Notes on a minibinder for a DUF4279 domain-containing protein, variant by variant

The target is a DUF4279 domain-containing protein from Pseudomonas gingeri.

Target sequence: MNSYTFSVSLRFSGPDFDPRTVADYLELEPKWVHEKGLPRVSPSGKILGGTYEESYCSFPLCKKRDGNLYEFLLTELNKIKHHSEKIIKHTSLGNSVEFFIGWYGSGNIGETFKSDLMSRLGELNIDLSLDIYQI

Starting binder, 83 residues: MTFKEKIYKELQERRKRLRKLAREFKKVKKNSKKGKELKKQIETQIDVMEALLLEAVERGVRLNNEDYLDLFKKVRKKIEEKQ

Folding the sequences together gives this model.
Amino acid sequence: MNSYTFSVSLRFSGPDFDPRTVADYLELEPKWVHEKGLPRVSPSGKILGGTYEESYCSFPLCKKRDGNLYEFLLTELNKIKHHSEKIIKHTSLGNSVEFFIGWYGSGNIGETFKSDLMSRLGELNIDLSLDIYQI
Amino acid sequence: MTFKEKIYKELQERRKRLRKLAREFKKVKKNSKKGKELKKQIETQIDVMEALLLEAVERGVRLNNEDYLDLFKKVRKKIEEKQ
Repeated sequence: MNSYTFSVSLRFSGPDFDPRTVADYLELEPKWVHEKGLPRVSPSGKILGGTYEESYCSFPLCKKRDGNLYEFLLTELNKIKHHSEKIIKHTSLGNSVEFFIGWYGSGNIGETFKSDLMSRLGELNIDLSLDIYQI
Repeated sequence: MTFKEKIYKELQERRKRLRKLAREFKKVKKNSKKGKELKKQIETQIDVMEALLLEAVERGVRLNNEDYLDLFKKVRKKIEEKQ
């Protein structure tokens, strides 16, 4: 099985949360933020008309990292484990949380996502989103 | 073609154009007529792509937004400091 690299971000989205609160308790710098009800602006500040219908924030965790994707995800999940009540509250309000994964490789790549990771993700209602690239 | 497929394809096509424009910009003096024209074309591509990324987020389309934003930042830095 061939080697691969990956980029992972933690993403929060939905109609009923404050992105600043999420950034504060995670103690992370968001890459992209928009807040429901505020004017829609591009990343460069151009006014686009209308207001955001939902909030969104994205926190990059790694960029084109080598190693084992399963082990990385388990490590990052353990770092946020003590925020479980806040994460569960977030999804109980109709919002979403996901690990977004850019997965890069050539030829035959794969990984085992063991049941310990999958069970913990399910308990916190955290989705995995895989965006797979052949390089 | 679904909305996801359409926006993904358009972003990929524009990314290729953006990279080509950046390479052409590197070959000319930034203050020349051609350099100023290429800079404007680059900025237009980034503006359109930023709007597409925002629309994707709003529609729940899962994209590698961070890679695009990093690319835009890298390209903007190069067109401002090219020597």

Nothing here was measured: the structures are models, and each call on binding is a prediction taken from a model's score for the interface.

1. Carrying R62L + N64V, the binder was predicted to form a much weaker interaction with the target than the working design, which at this point was the starting binder. Both positions sit in the loop before helix 3. R62 had paired with the target's E98 and lain against F100, while N64 touched F100 and hydrogen-bonded to Y104. The model placed neither new side chain with confidence. Leucine has no charge to offer E98, which probably hurt, but the two swaps weren't separated. The starting binder stayed.

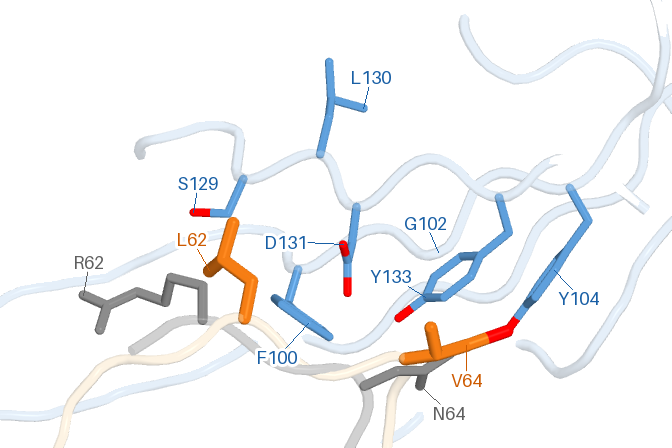
Close-up of R62L + N64V near target residues F100, Y104 and D131, with the old side chains gray, the new ones orange and the target's residues blue. The close-ups each come from a single predicted structure, whose polar contacts are dashed; a bond that most other predictions lack is treated as absent in the text.

2. In terms of binding the target, Y8F + E66N presumably made the binder far inferior to the working design. Y8, on helix 1, had only grazed the target's Y133. E66, on helix 3, did much more: a salt bridge with R11, hydrogen bonds to S9 and S58, and contact with K31. Neither replacement got a reliable position. Asparagine is neutral, so losing the charge opposite R11 is a likely part of the problem. The starting binder was kept.

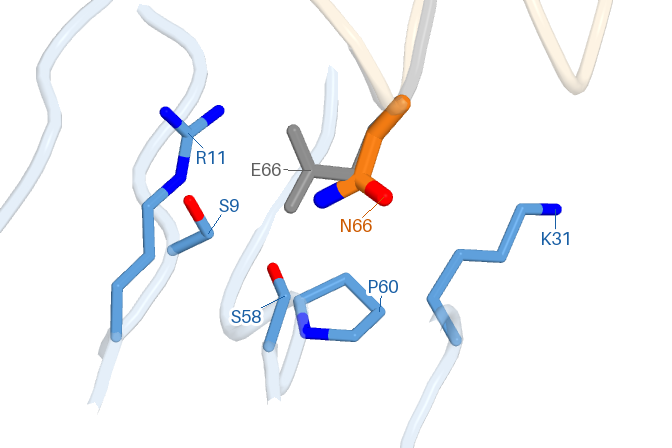
Close-up of E66N, laid onto the earlier design's pose, near target residues S9, R11, K31 and S58.

3. On this prediction, E50P + N64A + L69I would make binding much weaker. E50, on helix 2, had hydrogen-bonded to the target's S44 and rested on P43. N64 had its contacts with F100 and Y104, and L69, on helix 3, covered K31, W32 and P43. None of the new side chains could be placed confidently. Proline and alanine can't replace the side-chain hydrogen bonds of E50 and N64, a plausible cause, though L69I may have contributed. No change to the working design.

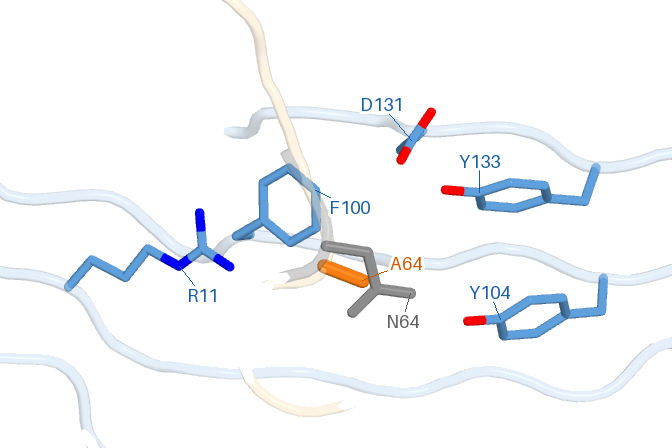
Close-up of N64A, laid onto the earlier design's pose, near target residues F100, Y104 and D131.

4. Looked at L63K + D67S next. Predicted call: reduced binding, by a clear margin but not a drastic one. L63, in the loop, held the target's R11 through its backbone, and D67, on helix 3, hydrogen-bonded to Y104. The model was unsure where either new side chain went. Serine is shorter than aspartate and may not reach Y104 as well, but the pair can't be untangled. The starting binder carried on.

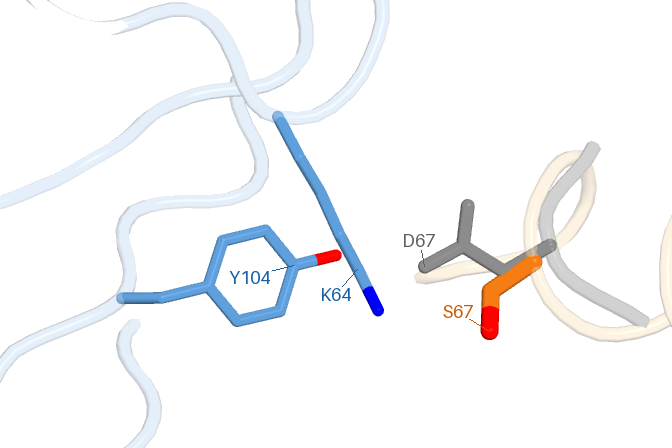
Close-up of D67S, laid onto the earlier design's pose, near target residues K64 and Y104.

5. Grafting R62E + N65D + E66D onto the working design was predicted to loosen its grip on the target badly. R62 had been paired with E98, and E66 with R11, while N65, at the start of helix 3, only brushed R11 and Y56. All three replacements lacked a dependable placement. R62E puts a negative charge where a positive one had faced the target's acidic E98, so repulsion is a reasonable suspicion. The trio was dropped.

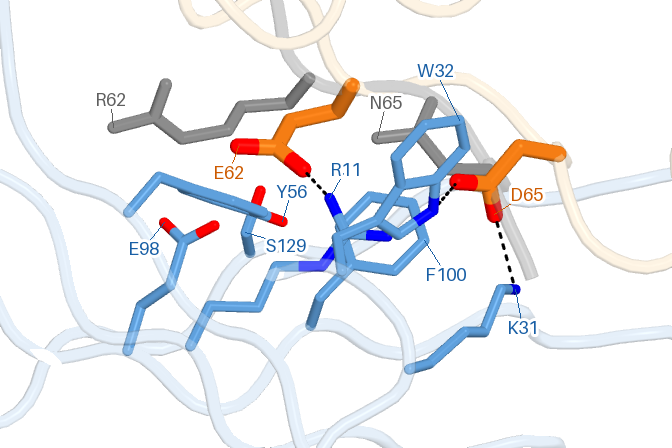
Close-up of R62E + N65D near target residues R11, Y56, E98 and F100.

6. Introducing L63E + E66D was predicted to lower binding to the target by a lot. The working design used L63's backbone to hydrogen-bond R11 and E66's side chain to reach R11, S9, S58 and K31. Neither new residue was modelled with confidence. Aspartate keeps the charge of glutamate but is shorter, so it may fall short of those partners. L63E could equally be to blame. The starting binder remained.

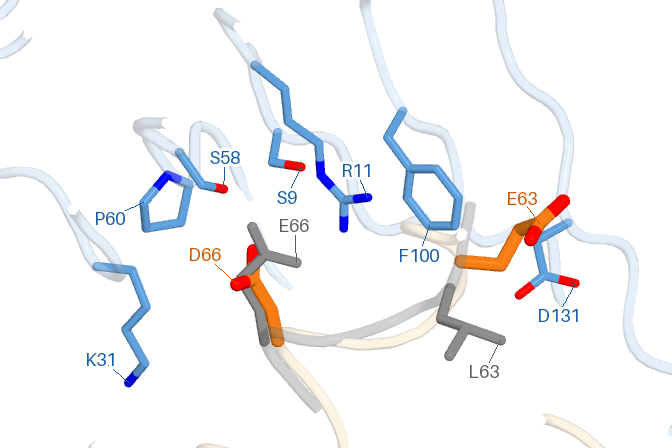
Close-up of L63E + E66D, laid onto the earlier design's pose, near target residues S9, R11, K31 and S58.

7. Carrying V57F + L63F, the binder was predicted to interact with the target far more weakly than the working design. V57, on helix 2, had nestled against the target's H34 and Y56, and L63 again supplied its backbone bond to R11. Both phenylalanines came out without a trustworthy position. The ring is much bulkier than valine and may not fit at 57, although the contacts can't confirm that. Not carried forward.

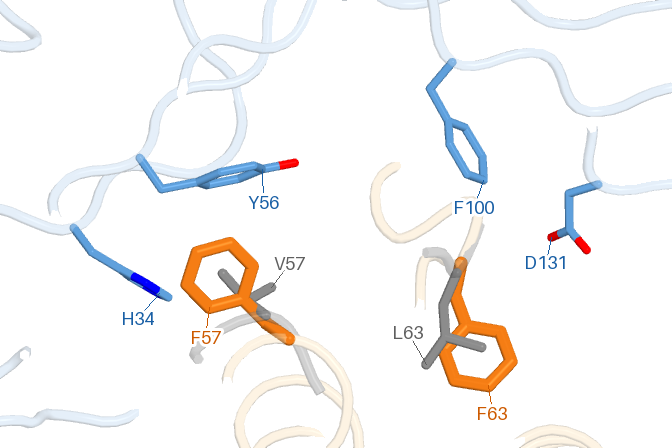
Close-up of V57F + L63F near target residues H34, Y56, F100 and D131.

8. In terms of binding the target, L54F + N65V + R76T presumably left the binder far inferior to the working design. L54, on helix 2, had covered W32 and Y52. N65 and R76, both on helix 3, made only marginal contact, with R11 and Y56 and with S44 respectively. No new side chain was confidently located. L54 had the most to lose, and a larger aromatic ring may not suit its site, but that is only an inference from a triple swap. The starting binder stayed.

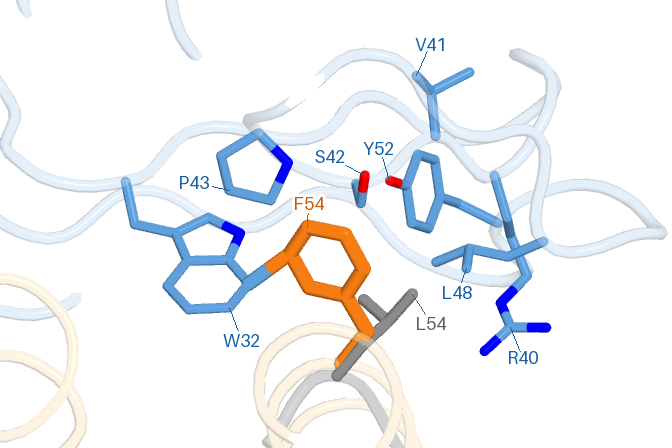
Close-up of L54F near target residues W32, R40, P43, L48 and Y52.

9. On this prediction, L63Y + D70W would make binding much weaker. D70, on helix 3, had formed salt bridges with two target lysines, K31 and K63, and L63 had its backbone bond to R11. Neither tyrosine nor tryptophan was given a firm position. Tryptophan has no negative charge to offer the lysines, which probably counted against it. L63Y wasn't tested apart from it. Still the starting binder.

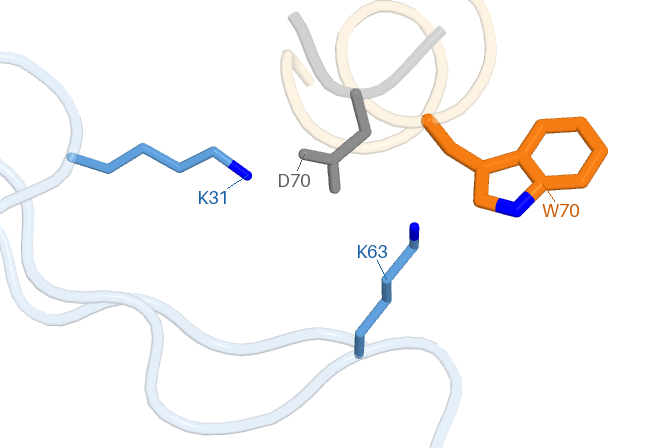
Close-up of D70W near target residues K31 and K63.

10. Looked at N64Q + K73E next. Predicted call: enhanced binding. Q64 kept its contact with F100, gave up the hydrogen bond to Y104, and gained one to D131 along with contact with Y133. On helix 3, K73 had no steady partner, whereas E73 formed a salt bridge with K31. E50 lost its hydrogen bond to the backbone of S44. Opposite charges at 73 and K31 plausibly helped, but the swaps came together. This became the working design.

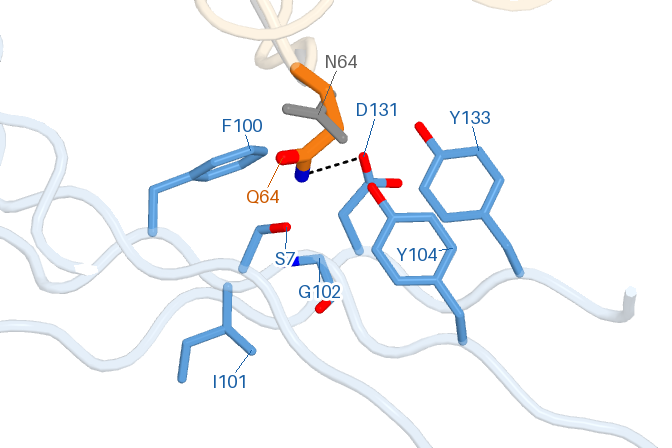
Close-up of N64Q near target residues F100, Y104, D131 and Y133.

11. Grafting Q64N + E66D onto the new working design was predicted to loosen its grip severely. N64 went back to bonding Y104 and lost D131 and Y133. D66 still touched K31 but no longer reached R11, S9 or S58. Y8's contact with Y133 and E73's salt bridge with K31 also disappeared. The shorter acid at 66 probably accounts for the contacts lost there, but not for the whole drop. The variant was set aside.

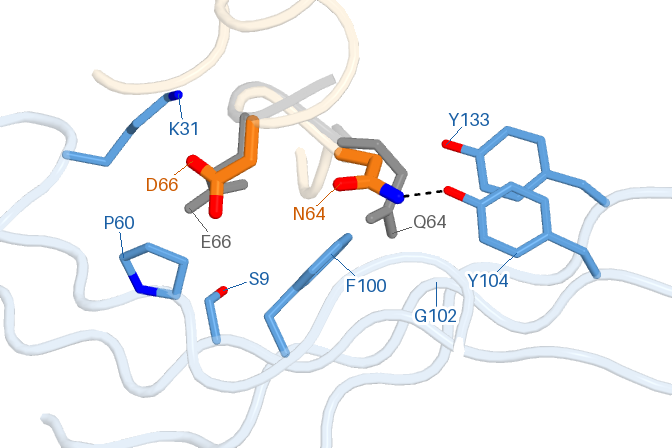
Close-up of Q64N + E66D near target residues S9, K31, F100, Y104 and Y133.

12. Introducing Y8L + L54F + E58A was predicted to lower binding to the target by a wide margin. Y8 had been resting on Y133, L54 on W32, R40, L48 and Y52, and E58, on helix 2, had paired with R40. The model couldn't settle any of the replacements. Alanine can't form a salt bridge, so E58A likely cost something, in unknown proportion to the others. The design from paragraph 10 continued.

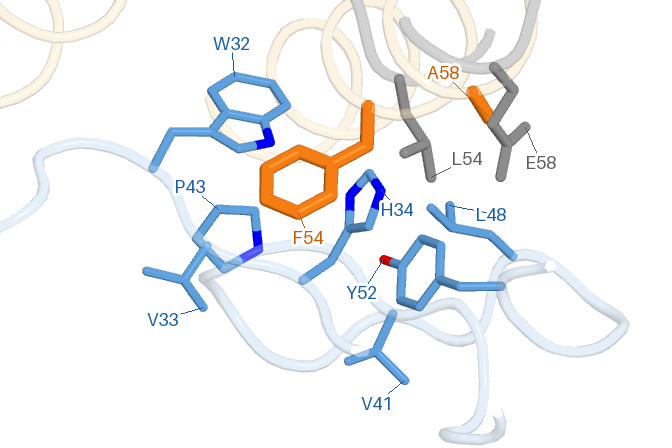
Close-up of L54F + E58A near target residues W32, H34, P43, L48 and Y52.

13. Carrying E50Y + L54F, the binder was predicted to form a weaker interaction than the working design, though not drastically so. Y50 gained W32 and kept S42 and P43 in contact, but lost the hydrogen bonds to S42 and S44. F54 shifted to H34 and Y52, leaving W32, R40 and L48. D47 picked up bonds to S42 and S44, while V57 lost H34 and L69 lost P43. The larger rings seem to have rearranged the neighbourhood at a net cost. No change.

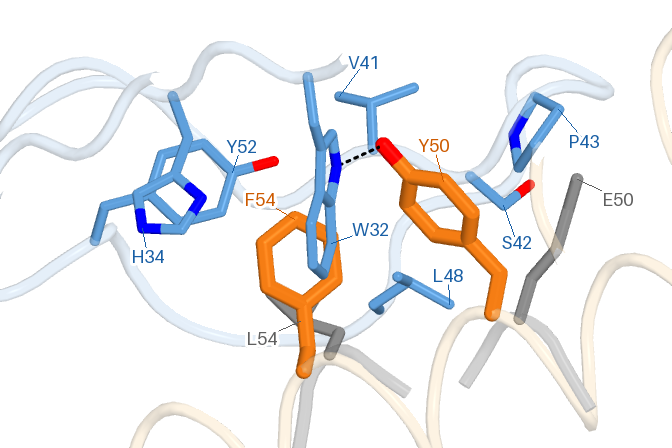
Close-up of E50Y + L54F near target residues W32, H34, S42, P43 and Y52.

14. In terms of binding the target, V57I + N65E presumably made the binder superior to the working design. I57 stayed on W32 and Y56 but let go of H34. E65 kept N65's contact with W32 and added a salt bridge with R11 and a hydrogen bond to Y56. E50 regained the S44 backbone, and E66 lost S58. The new acid beside a basic residue is the likeliest gain, though V57I wasn't isolated. This was the new working design.

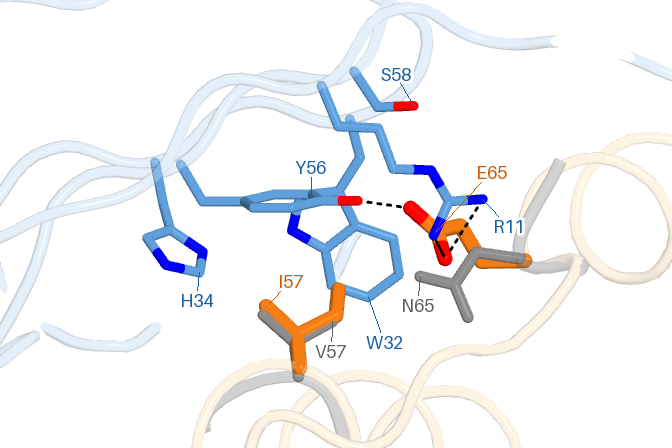
Close-up of V57I + N65E near target residues R11, W32, H34 and Y56.

15. On this prediction, F3L + Q12E + A51E would make binding stronger. F3 and Q12, both on helix 1, had no steady target contact before or after. A51, on helix 2, had none either, but E51 formed a salt bridge with K46 and lay against L48, as D47 came away from K46. The contacts point to charge pairing at 51, without ruling out a share for the other two. The triple swap was carried forward.

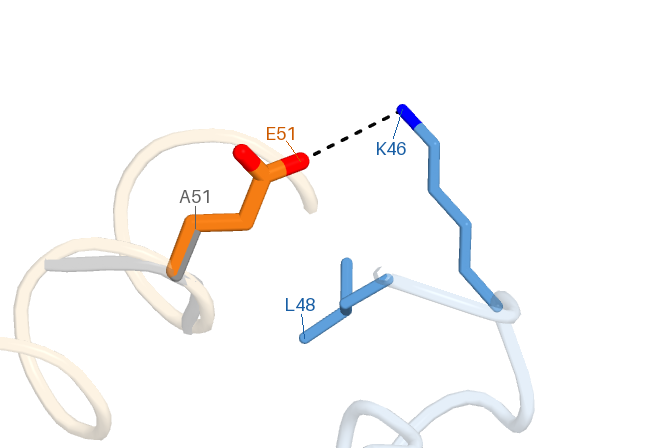
Close-up of A51E near target residues K46 and L48.

16. Looked at L53F + I57V + E58A next. Predicted call: a large reduction in binding. F53 lost L53's hold on W32, V57 merely skimmed H34 instead of covering W32 and Y56, and A58 dropped the salt bridge with R40. New contacts from E50 and L54 to S42, and from L54 to L48, didn't make up for it. Less greasy cover over W32 is a sensible partial reason. The working design stood.

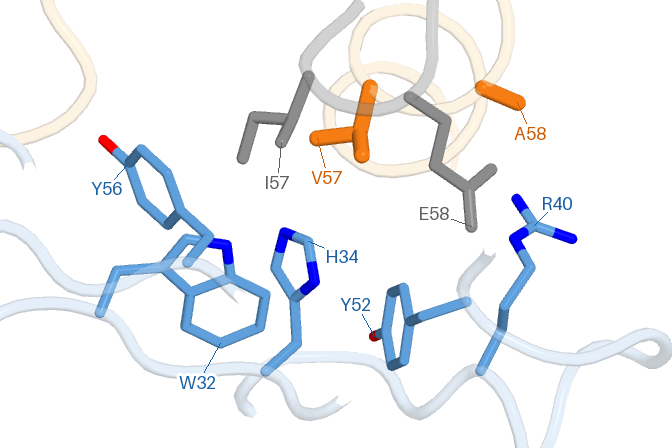
Close-up of I57V + E58A near target residues W32, H34, R40 and Y56.

The overall best was therefore the variant from paragraph 15, predicted to bind far better than the starting binder. It carries F3L + Q12E + A51E + V57I + N64Q + N65E + K73E.

Final binder: MTLKEKIYKELEERRKRLRKLAREFKKVKKNSKKGKELKKQIETQIDVMEELLLEAIERGVRLQEEDYLDLFEKVRKKIEEKQ

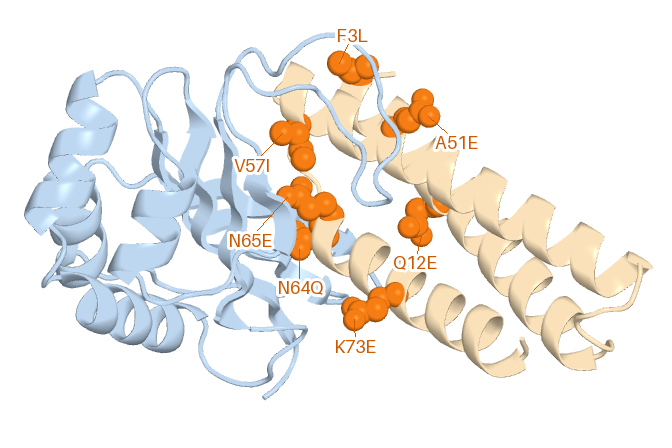
The whole final complex, with the target in pale blue, the binder in pale orange and the side chains that differ from the start as orange spheres.

What does this target want from a binder? The predictions favor a greasy patch ringed by acids. On helix 2, L53, L54 and I57 cover the target's W32, Y52 and Y56, helped by L69 on helix 3. Aliphatic side chains suit these spots: phenylalanine at 53, 54 or 57 always came with a worse prediction, though never alone.

Around that patch, the target's basic residues call for acids: E51 for K46, E58 for R40, E65 and E66 for R11, and D70 and E73 for K31. Length seems to matter at 66, where aspartate appeared only in losing combinations. E50 serves through hydrogen bonds to S42 and S44.

The loop needs something different. R62 pairs with the target's E98 despite sitting near R11, and Q64 reaches D131, F100 and Y133. L63 works through its backbone, yet all four replacements tried there sat in weaker variants, so leaving it alone is the cautious choice. The main things to avoid are removing the charge at 58, 62, 66 or 70, and putting bulky rings on the helix 2 patch. Since every variant combined swaps, these remain leanings rather than proven single effects.